# Nanobody variants against UPF0102 protein SAMN02745217_01153

Target, UPF0102 protein SAMN02745217_01153: MYNKRAVGSEKEQMAAAYLTAAGYRILAANFFTRSGEVDLIAREEEALVFIEVKYRKDLQSGSPLEAIDSKKIRNICKAARYYMYINHIPEDTPCRFDVIGIVGEEVTLIRNAFDAQY

Starting nanobody, numbered sequentially rather than by an antibody scheme: QVQLVESGGGLVQPGGSLRLSCAASGFTISDYIMTWVRQAPGKGPEWIAVIFPNGKILRTDSTKGRFTISRDNAKNTLYLQMTSLKPEDTALYYCAKIDLSEEPSEYRGPGTQVTVSS

The two are predicted to dock like this:
């Protein structure tokens, strides 16, 4: 079930609109756990996709395409596993981790931006 | 009944310009997130640009600033101004209404073909 209240921040609404137009079906936003969080969760065809949204006002604040550190990746993966557990999603479901970078008005989607770390 | 009808496509030489129009009826375009998407044969949909109700714009970096989304609220019409067209821009271009209020969804028009060929 989609929770519309969870898509509250402007950057997340922008990313959700972009993903919807790109053919993703959004399942959840701002999924929080004790160990981590996932900004957006969606389906693209058969894959369950966990999305990190990175926003920068401009490139002087650093590129949103910079690698995500390994601790952040582990926390995203823990939250993704918990999402799958509580929603009874089979462990063999195809899964992917994507990144959306937003710099000012420009958006970049990086499919399969990192591998799961458990 | 919601309806979107695109026009302005056609055959154009590389380096040329086109302005696509999307006439909307059954709803007010300034109340919704409106977007342009293209789809080339054998490829998935590619998001181009979005305009939000408040007028804010996001666009894909893949077109290198060559495409500009706009709207005329009095005519209830969305536009895509395309310049410096290249053969890789050949695709079916369609506009879509994005609704994030419940289950995120897209209503799209039938599209208008743009073919860039020398």
């Amino acid at each position: 079930m989609y929770n519309k209240r969870a898509v509250g921040s402007e950057k997340e609404q922008m990313a959700a609109a972009y993903l919807t137009a790109a053919g993703y079906r959004i399942l959840a936003a701002n999924f929080f756990t004790r160990s981590g969080e996932v900004d957006l969760i969606a389906r693209e065809e058969e894959a369950l996709v966990f999305i990190e949204v990175k926003y920068r006002k401009d490139l002087q604040s650093g590129s949103p395409l910079e690698a995500i550190d390994s601790k952040k990746i582990r926390n995203i993966c823990k939250a993704a596993r918990y999402y799958m557990y509580i929603n009874h999603i089979p462990e063999d479901t195809p899964c992917r981790f994507d990144v959306i970078g937003i710099v000012g008005e420009e958006v970049t989607l990086i499919r399969n931006a990192f591998d799961a770390q458990y | 009944q919601v309806q979107l009808v695109e026009s302005g496509g056609g055959l154009v030489q590389p380096g040329g310009s086109l302005r696509l129009s999307c006439a909307a009826s059954g709803f007010t375009i300034s109340d919704y997130i409106m977007t342009w998407v293209r789809q080339a044969p054998g490829k998935g949909p590619e998001w181009i640009a979005v305009i939000f109700p408040n007028g804010k714009i996001l666009r894909t970096d893949s077109t290198k600033g060559r495409f500009t989304i706009s709207r005329d609220n009095a005519k209830n019409t969305l536009y895509l101004q395309m310049t410096s067209l290249k053969p890789e821009d050949t695709a079916l271009y369609y506009c879509a209404k994005i609704d994030l209020s419940e289950e995120p969804s897209e209503y799209r028009g039938p599209g208008t073909q743009v073919t860039v060929s020398s």

All structures and binding effects here are inferred by computation, and none is measured.

## 1. F52M+L58M

In the binder's CDR2, F52 rests on target M14 and A17, and L58 on target M14, E105 and V107. With F52M+L58M, predicted binding is essentially unaffected, so the starting nanobody remains the working design.

M52 keeps target M14 but loses A17, while M58 adds target I102. The gain and loss may cancel.

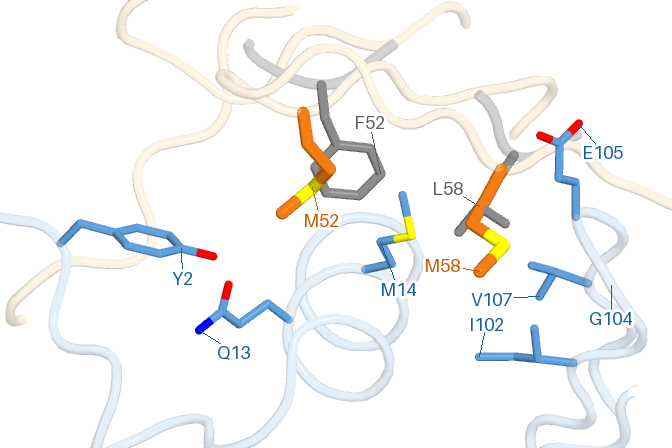
F52M+L58M near target M14, I102, E105 and V107, with old side chains gray, new ones orange and target residues blue. These views use one predicted model apiece and draw its polar contacts as dashes; the text goes by what most predictions agree on, which may be fewer bonds.

## 2. E106L

The binder's E106, in CDR3, only grazes target T20 and A21. The thing to know about E106L is that it strengthens the modelled interaction, and the change is kept.

L106 settles against both residues. Their methyl groups probably suit leucine better than a carboxylate, which is costly to remove from water.

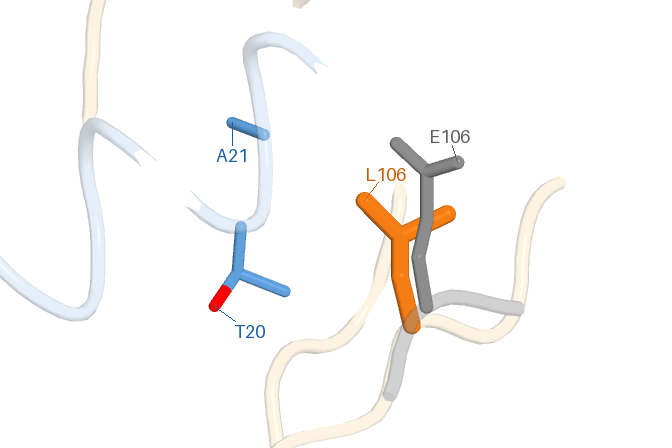
E106L beside target T20 and A21.

## 3. V50I+K56H+R59W

In CDR2, V50 has no lasting contact, while K56 forms a salt bridge with target E10 and touches M14. R59 makes backbone hydrogen bonds with target E105 and V107. Computation predicts that V50I+K56H+R59W weakens binding, and the mutant is dropped.

I50 reaches target A17, and H56 keeps only M14. W59 loses the backbone pairing, and binder D61 loses its bonds to target V107 and T108. Loosening along this target strand may outweigh a new salt bridge from binder K64 to target E106.

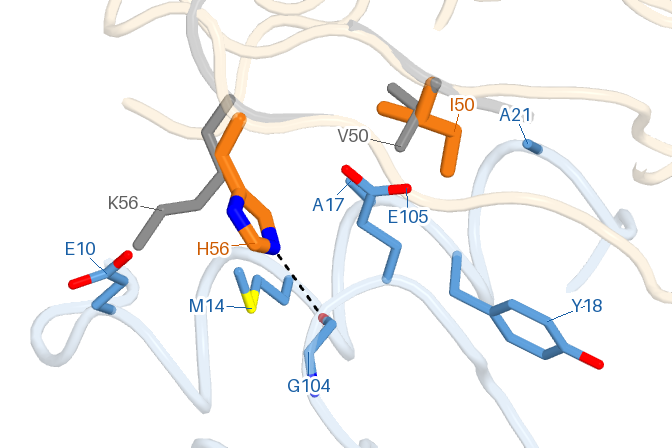
V50I and K56H among target E10, M14, A17 and Y18.

## 4. V50I+K56H

V50 again starts without a steady partner, and K56 against target E10 and M14. Predicted binding strength for V50I+K56H seems higher than for the working design, so both changes carry forward.

I50 meets target A17 and Y18, while H56 holds M14 without the salt bridge. Isoleucine's extra carbon may fill space against the helix, though neither change is tested alone. This mutant differs from mutant 3 only by retaining R59, which marks R59W as the harmful change there.

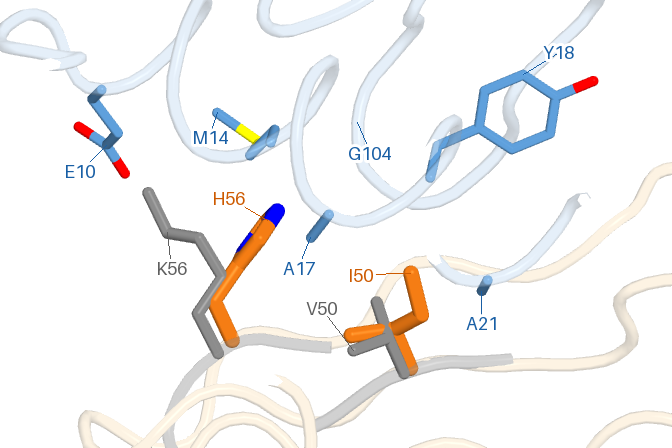
V50I+K56H with target E10, M14, A17 and Y18.

## 5. I33T

I33, in CDR1, leans on target A17. Should the binder carry I33T, its affinity is expected to fall, and the working design stands.

T33 hardly reaches the alanine, and binder I98 loses target A21. In this pose, the smaller, more polar threonine probably leaves the helix less well covered.

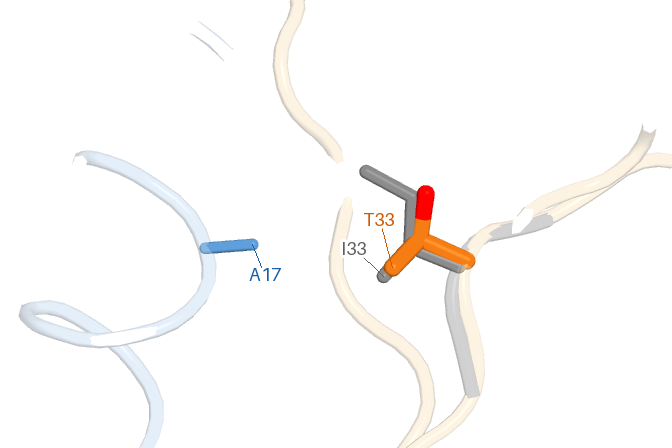
I33T next to target A17.

## 6. I98N+L106K

In CDR3, I98 covers target A17, T20 and A21, and L106 touches target T20. With I98N+L106K, predicted binding suffers severely, and neither change is kept.

No reliable pose emerges, so new contacts cannot be assigned. An amide and a charge plausibly fit poorly against this largely nonpolar patch.

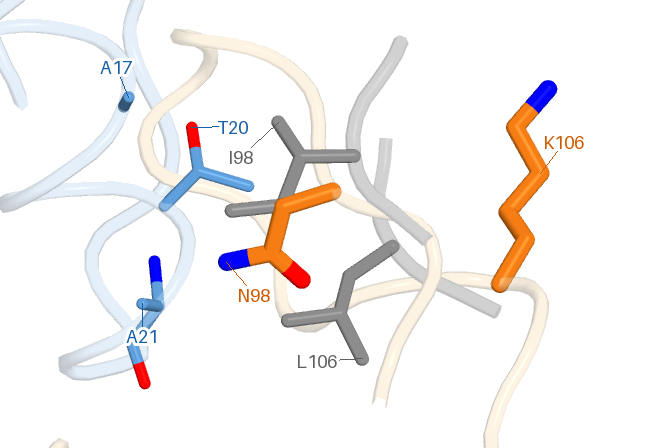
I98N+L106K laid onto the earlier design's pose, near target A17, T20 and A21.

## 7. I57H+R59M

CDR2 residue I57 lies against target E105, which binder R59 holds through both backbone pairing and a salt bridge. I57H+R59M greatly weakens the computed interaction and is discarded.

Both new residues merely brush target E105, and binder D61 sits near the like-charged target E106. Losing the hold on E105 is a likely cause, although the two changes cannot be separated.

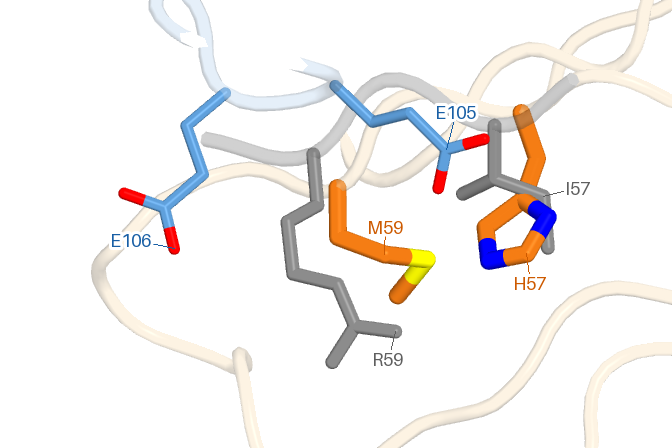
I57H+R59M beside target E105 and E106.

## 8. T35I+F52Y

T35, in CDR1, contacts target A21, and F52 contacts target M14 and A17. T35I+F52Y is predicted to weaken binding sharply, so the working design is unchanged.

The mutant cannot be placed on the target with confidence. Both side chains grow, so crowding is possible, but there are no contacts to confirm it.

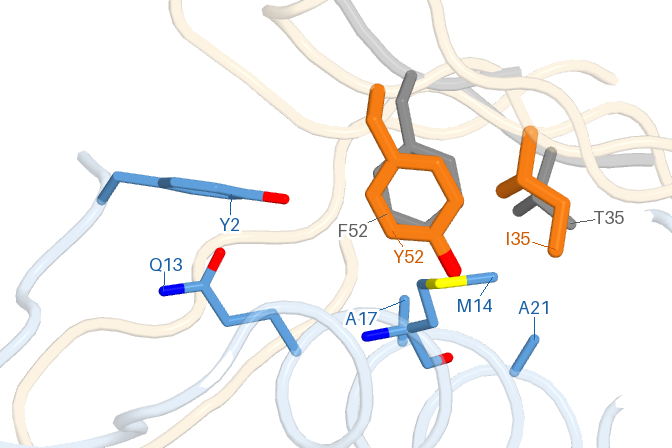
T35I+F52Y with target Q13, M14, A17 and A21.

## 9. I98T

I98 spans A17, T20 and A21 on the target helix. Modelled binding for I98T seems far weaker than for the working design, and the change is set aside.

Again there is no dependable pose. This single change suggests that the current arrangement relies on isoleucine's nonpolar bulk at 98.

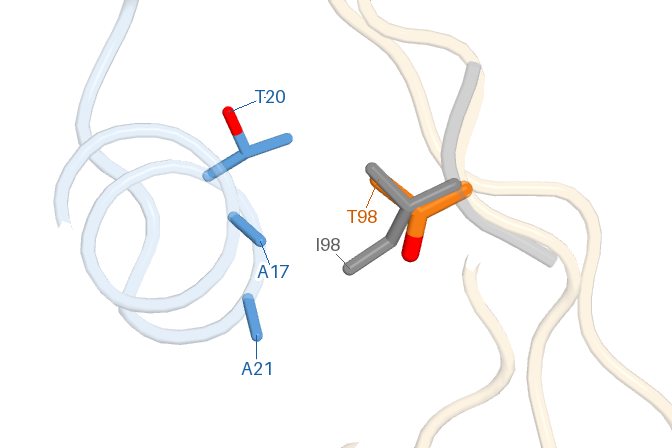
I98T near target A17, T20 and A21.

## 10. D31S+I33T+I98T

D31, in CDR1, has no steady contact. I33 and I98 share target A17, and I98 also covers T20 and A21. Should the binder carry D31S+I33T+I98T, its predicted affinity will fall steeply, so the mutant is dropped.

Its placement is uncertain. Both threonine changes are unfavorable alone, and D31S apparently cannot compensate.

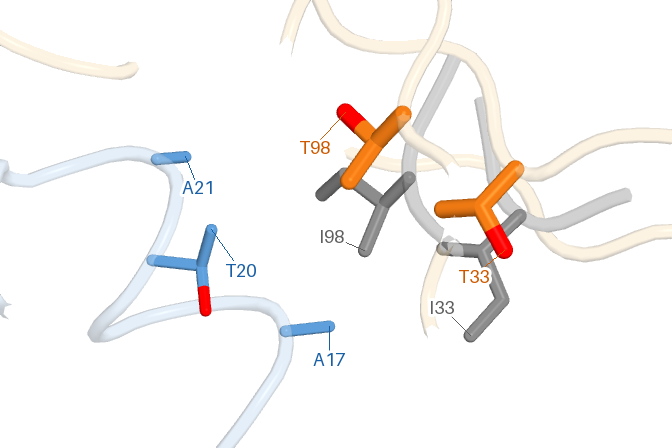
I33T and I98T with target A17, T20 and A21.

## 11. I33T+F52G+I98T

I33, F52 and I98 converge on target A17, with F52 also on target M14 and I98 on target T20 and A21. With I33T+F52G+I98T, predicted binding improves, and this becomes the working design.

The pose shifts. T33 hydrogen-bonds to target Q13 and touches M14, T98 meets target A17, and G52 skims target E10 and M14. Binder P53 and N54 now engage target E10, and I50 gains target M14, while L58 and R59 release target V107.

Removing the phenyl ring probably lets CDR2 settle into a position where the threonines fit. Mutant 10 supports that reading, though it also differs at 31 and F52G is never tested alone.

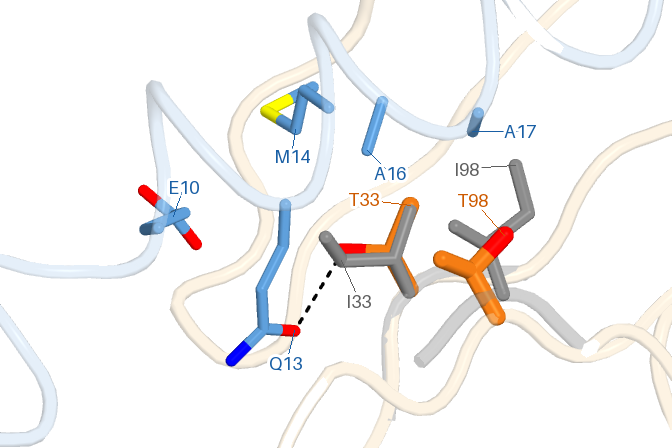
I33T and I98T near target Q13, M14 and A17, with the old binder laid onto the new pose.

## 12. D31L+L106T

D31 still lacks a stable contact, and L106 rests on target T20. The thing to know about D31L+L106T is that it strengthens the predicted interaction. Both changes are kept.

L31 finds no steady partner either, and T106 stays on target T20. Framework residue K64 gains a salt bridge to target E106, which may help, but contacts at the changed positions do not explain the result.

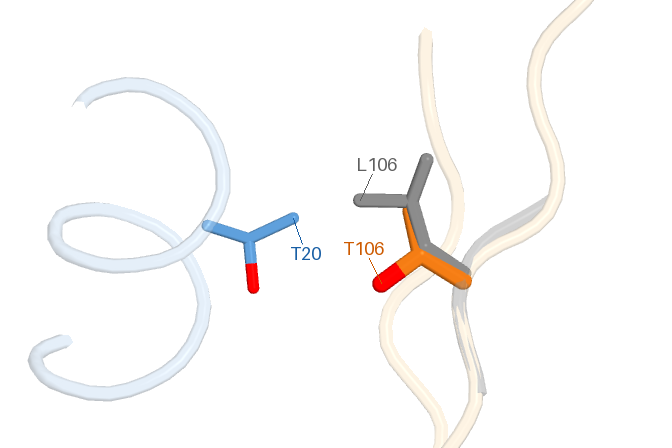
L106T beside target T20.

## 13. I51W+H56R

In CDR2, I51 grazes target M14, while H56 now hydrogen-bonds to target E10 and K11 and lies against M14. Computation predicts weaker binding for I51W+H56R, which is not kept.

W51 adds no contact. The new arginine keeps target M14 but bonds to target Y55 and the backbone of target R56 and G104. Those gains seemingly fail to repay the lost bonds to target E10 and K11 and the lost backbone pairing of binder R59 with target E105.

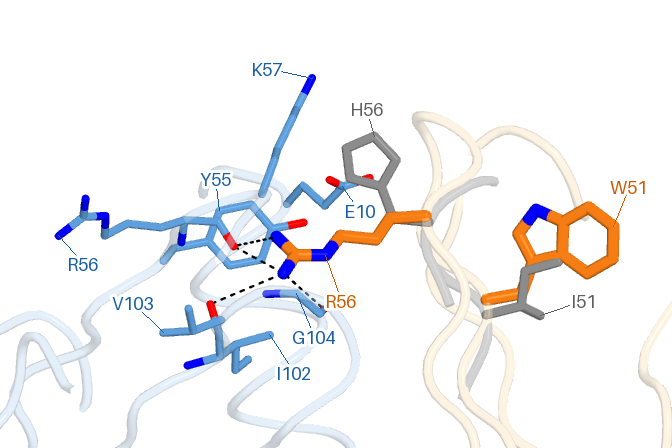
I51W+H56R with target E10, Y55, R56 and G104.

## 14. I51T+R59F

I51 makes only glancing contact with target M14, whereas R59 grips target E105 by backbone and side chain. Predicted binding strength for I51T+R59F seems lower than for the working design, which stays.

T51 remains marginal, F59 scarcely meets target E105, and binder I57 loses it too. Phenylalanine cannot form the salt bridge and the backbone bond also goes, making R59F the likelier cause.

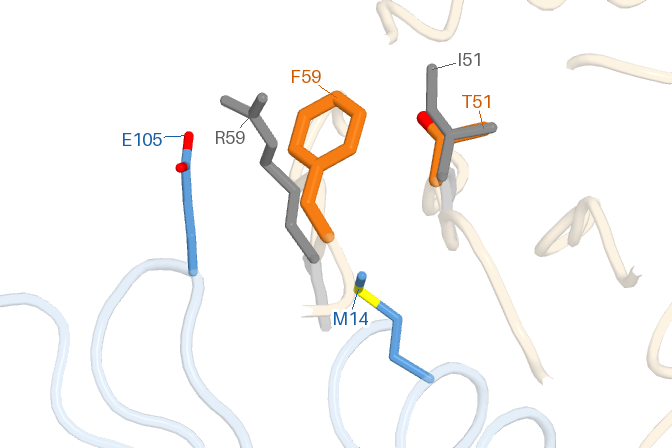
I51T+R59F near target M14 and E105.

## 15. H56F

H56 sits against target E10, K11 and M14, hydrogen-bonding to the first two. Should the binder carry H56F, its affinity is expected to drop, so histidine is retained.

F56 contacts target K11, M14 and Y55 but forms no hydrogen bonds. Histidine's ring nitrogens probably supply something that aromatic packing cannot replace.

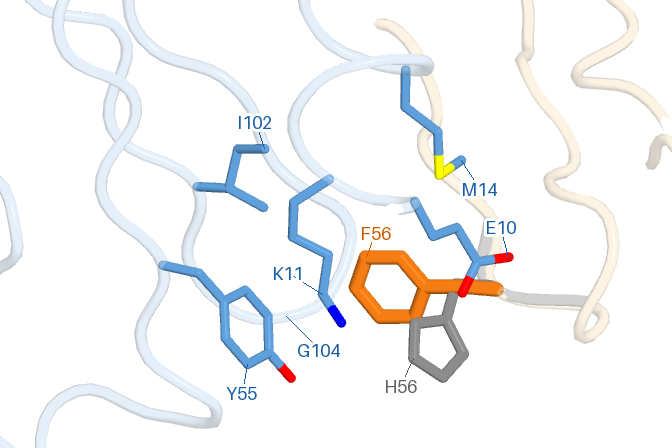
H56F among target E10, K11, M14 and Y55.

## 16. T98V+T106A

T98 lightly touches target Q13, A16 and A17, and T106 rests on target T20. With T98V+T106A, computed binding suffers heavily, and the mutant is rejected.

V98 presses on target A16 and A17, and A106 keeps T20. Elsewhere, binder I57 loses target E105 and K64 loses its salt bridge to target E106. These distant losses may contribute, but the local contacts do not explain so large a drop.

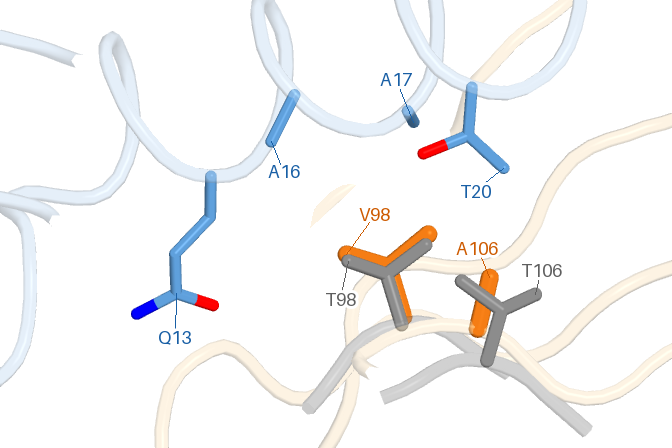
T98V+T106A beside target Q13, A16, A17 and T20.

## The final design and what the target wants

The best design overall is mutant 12: QVQLVESGGGLVQPGGSLRLSCAASGFTISLYTMTWVRQAPGKGPEWIAIIGPNGHILRTDSTKGRFTISRDNAKNTLYLQMTSLKPEDTALYYCAKTDLSEEPSTYRGPGTQVTVSS

It carries D31L+I33T+V50I+F52G+K56H+I98T+E106T and is predicted to bind far better than the start, with a confidently modelled interface.

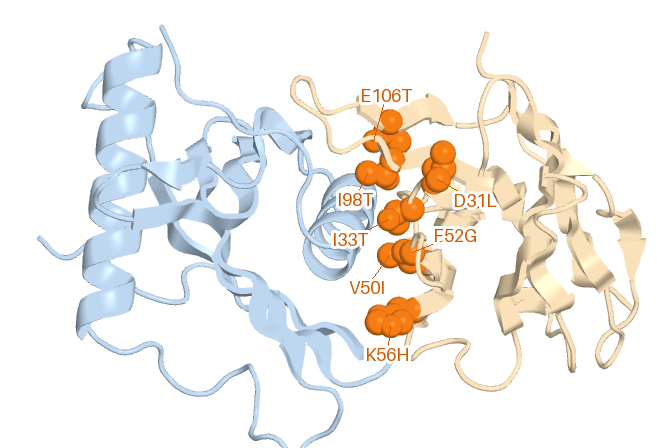
The whole final complex, with the target pale blue, the binder pale orange and side chains that differ from the start as orange spheres.

The predictions favor nonpolar cover over target M14, A17, Y18, I102 and V107, supplied by binder W47, I50 and L58. At target E10, K11 and Q13 they favor hydrogen-bonding partners: histidine at 56, threonine at 33 and a backbone bond involving N54. CDR3 extends the interface, with L100 on target Q13, A16 and A29, P104 on target I26 and L27, and T106 on target T20.

The acidic target residues E105 and E106 are matched by positive side chains at binder 59 and 64. Every mutant replacing R59 loses its backbone pairing and is predicted to bind less well. The predictions also disfavor phenylalanine at 56 and the pair T98V+T106A.

The preferred size at 33 and 98 appears to depend on the pose. With F52 present, the predictions favor isoleucine at both and penalize threonine. Alongside glycine at 52, both threonines belong to a better-ranked arrangement, so these three positions are best judged together.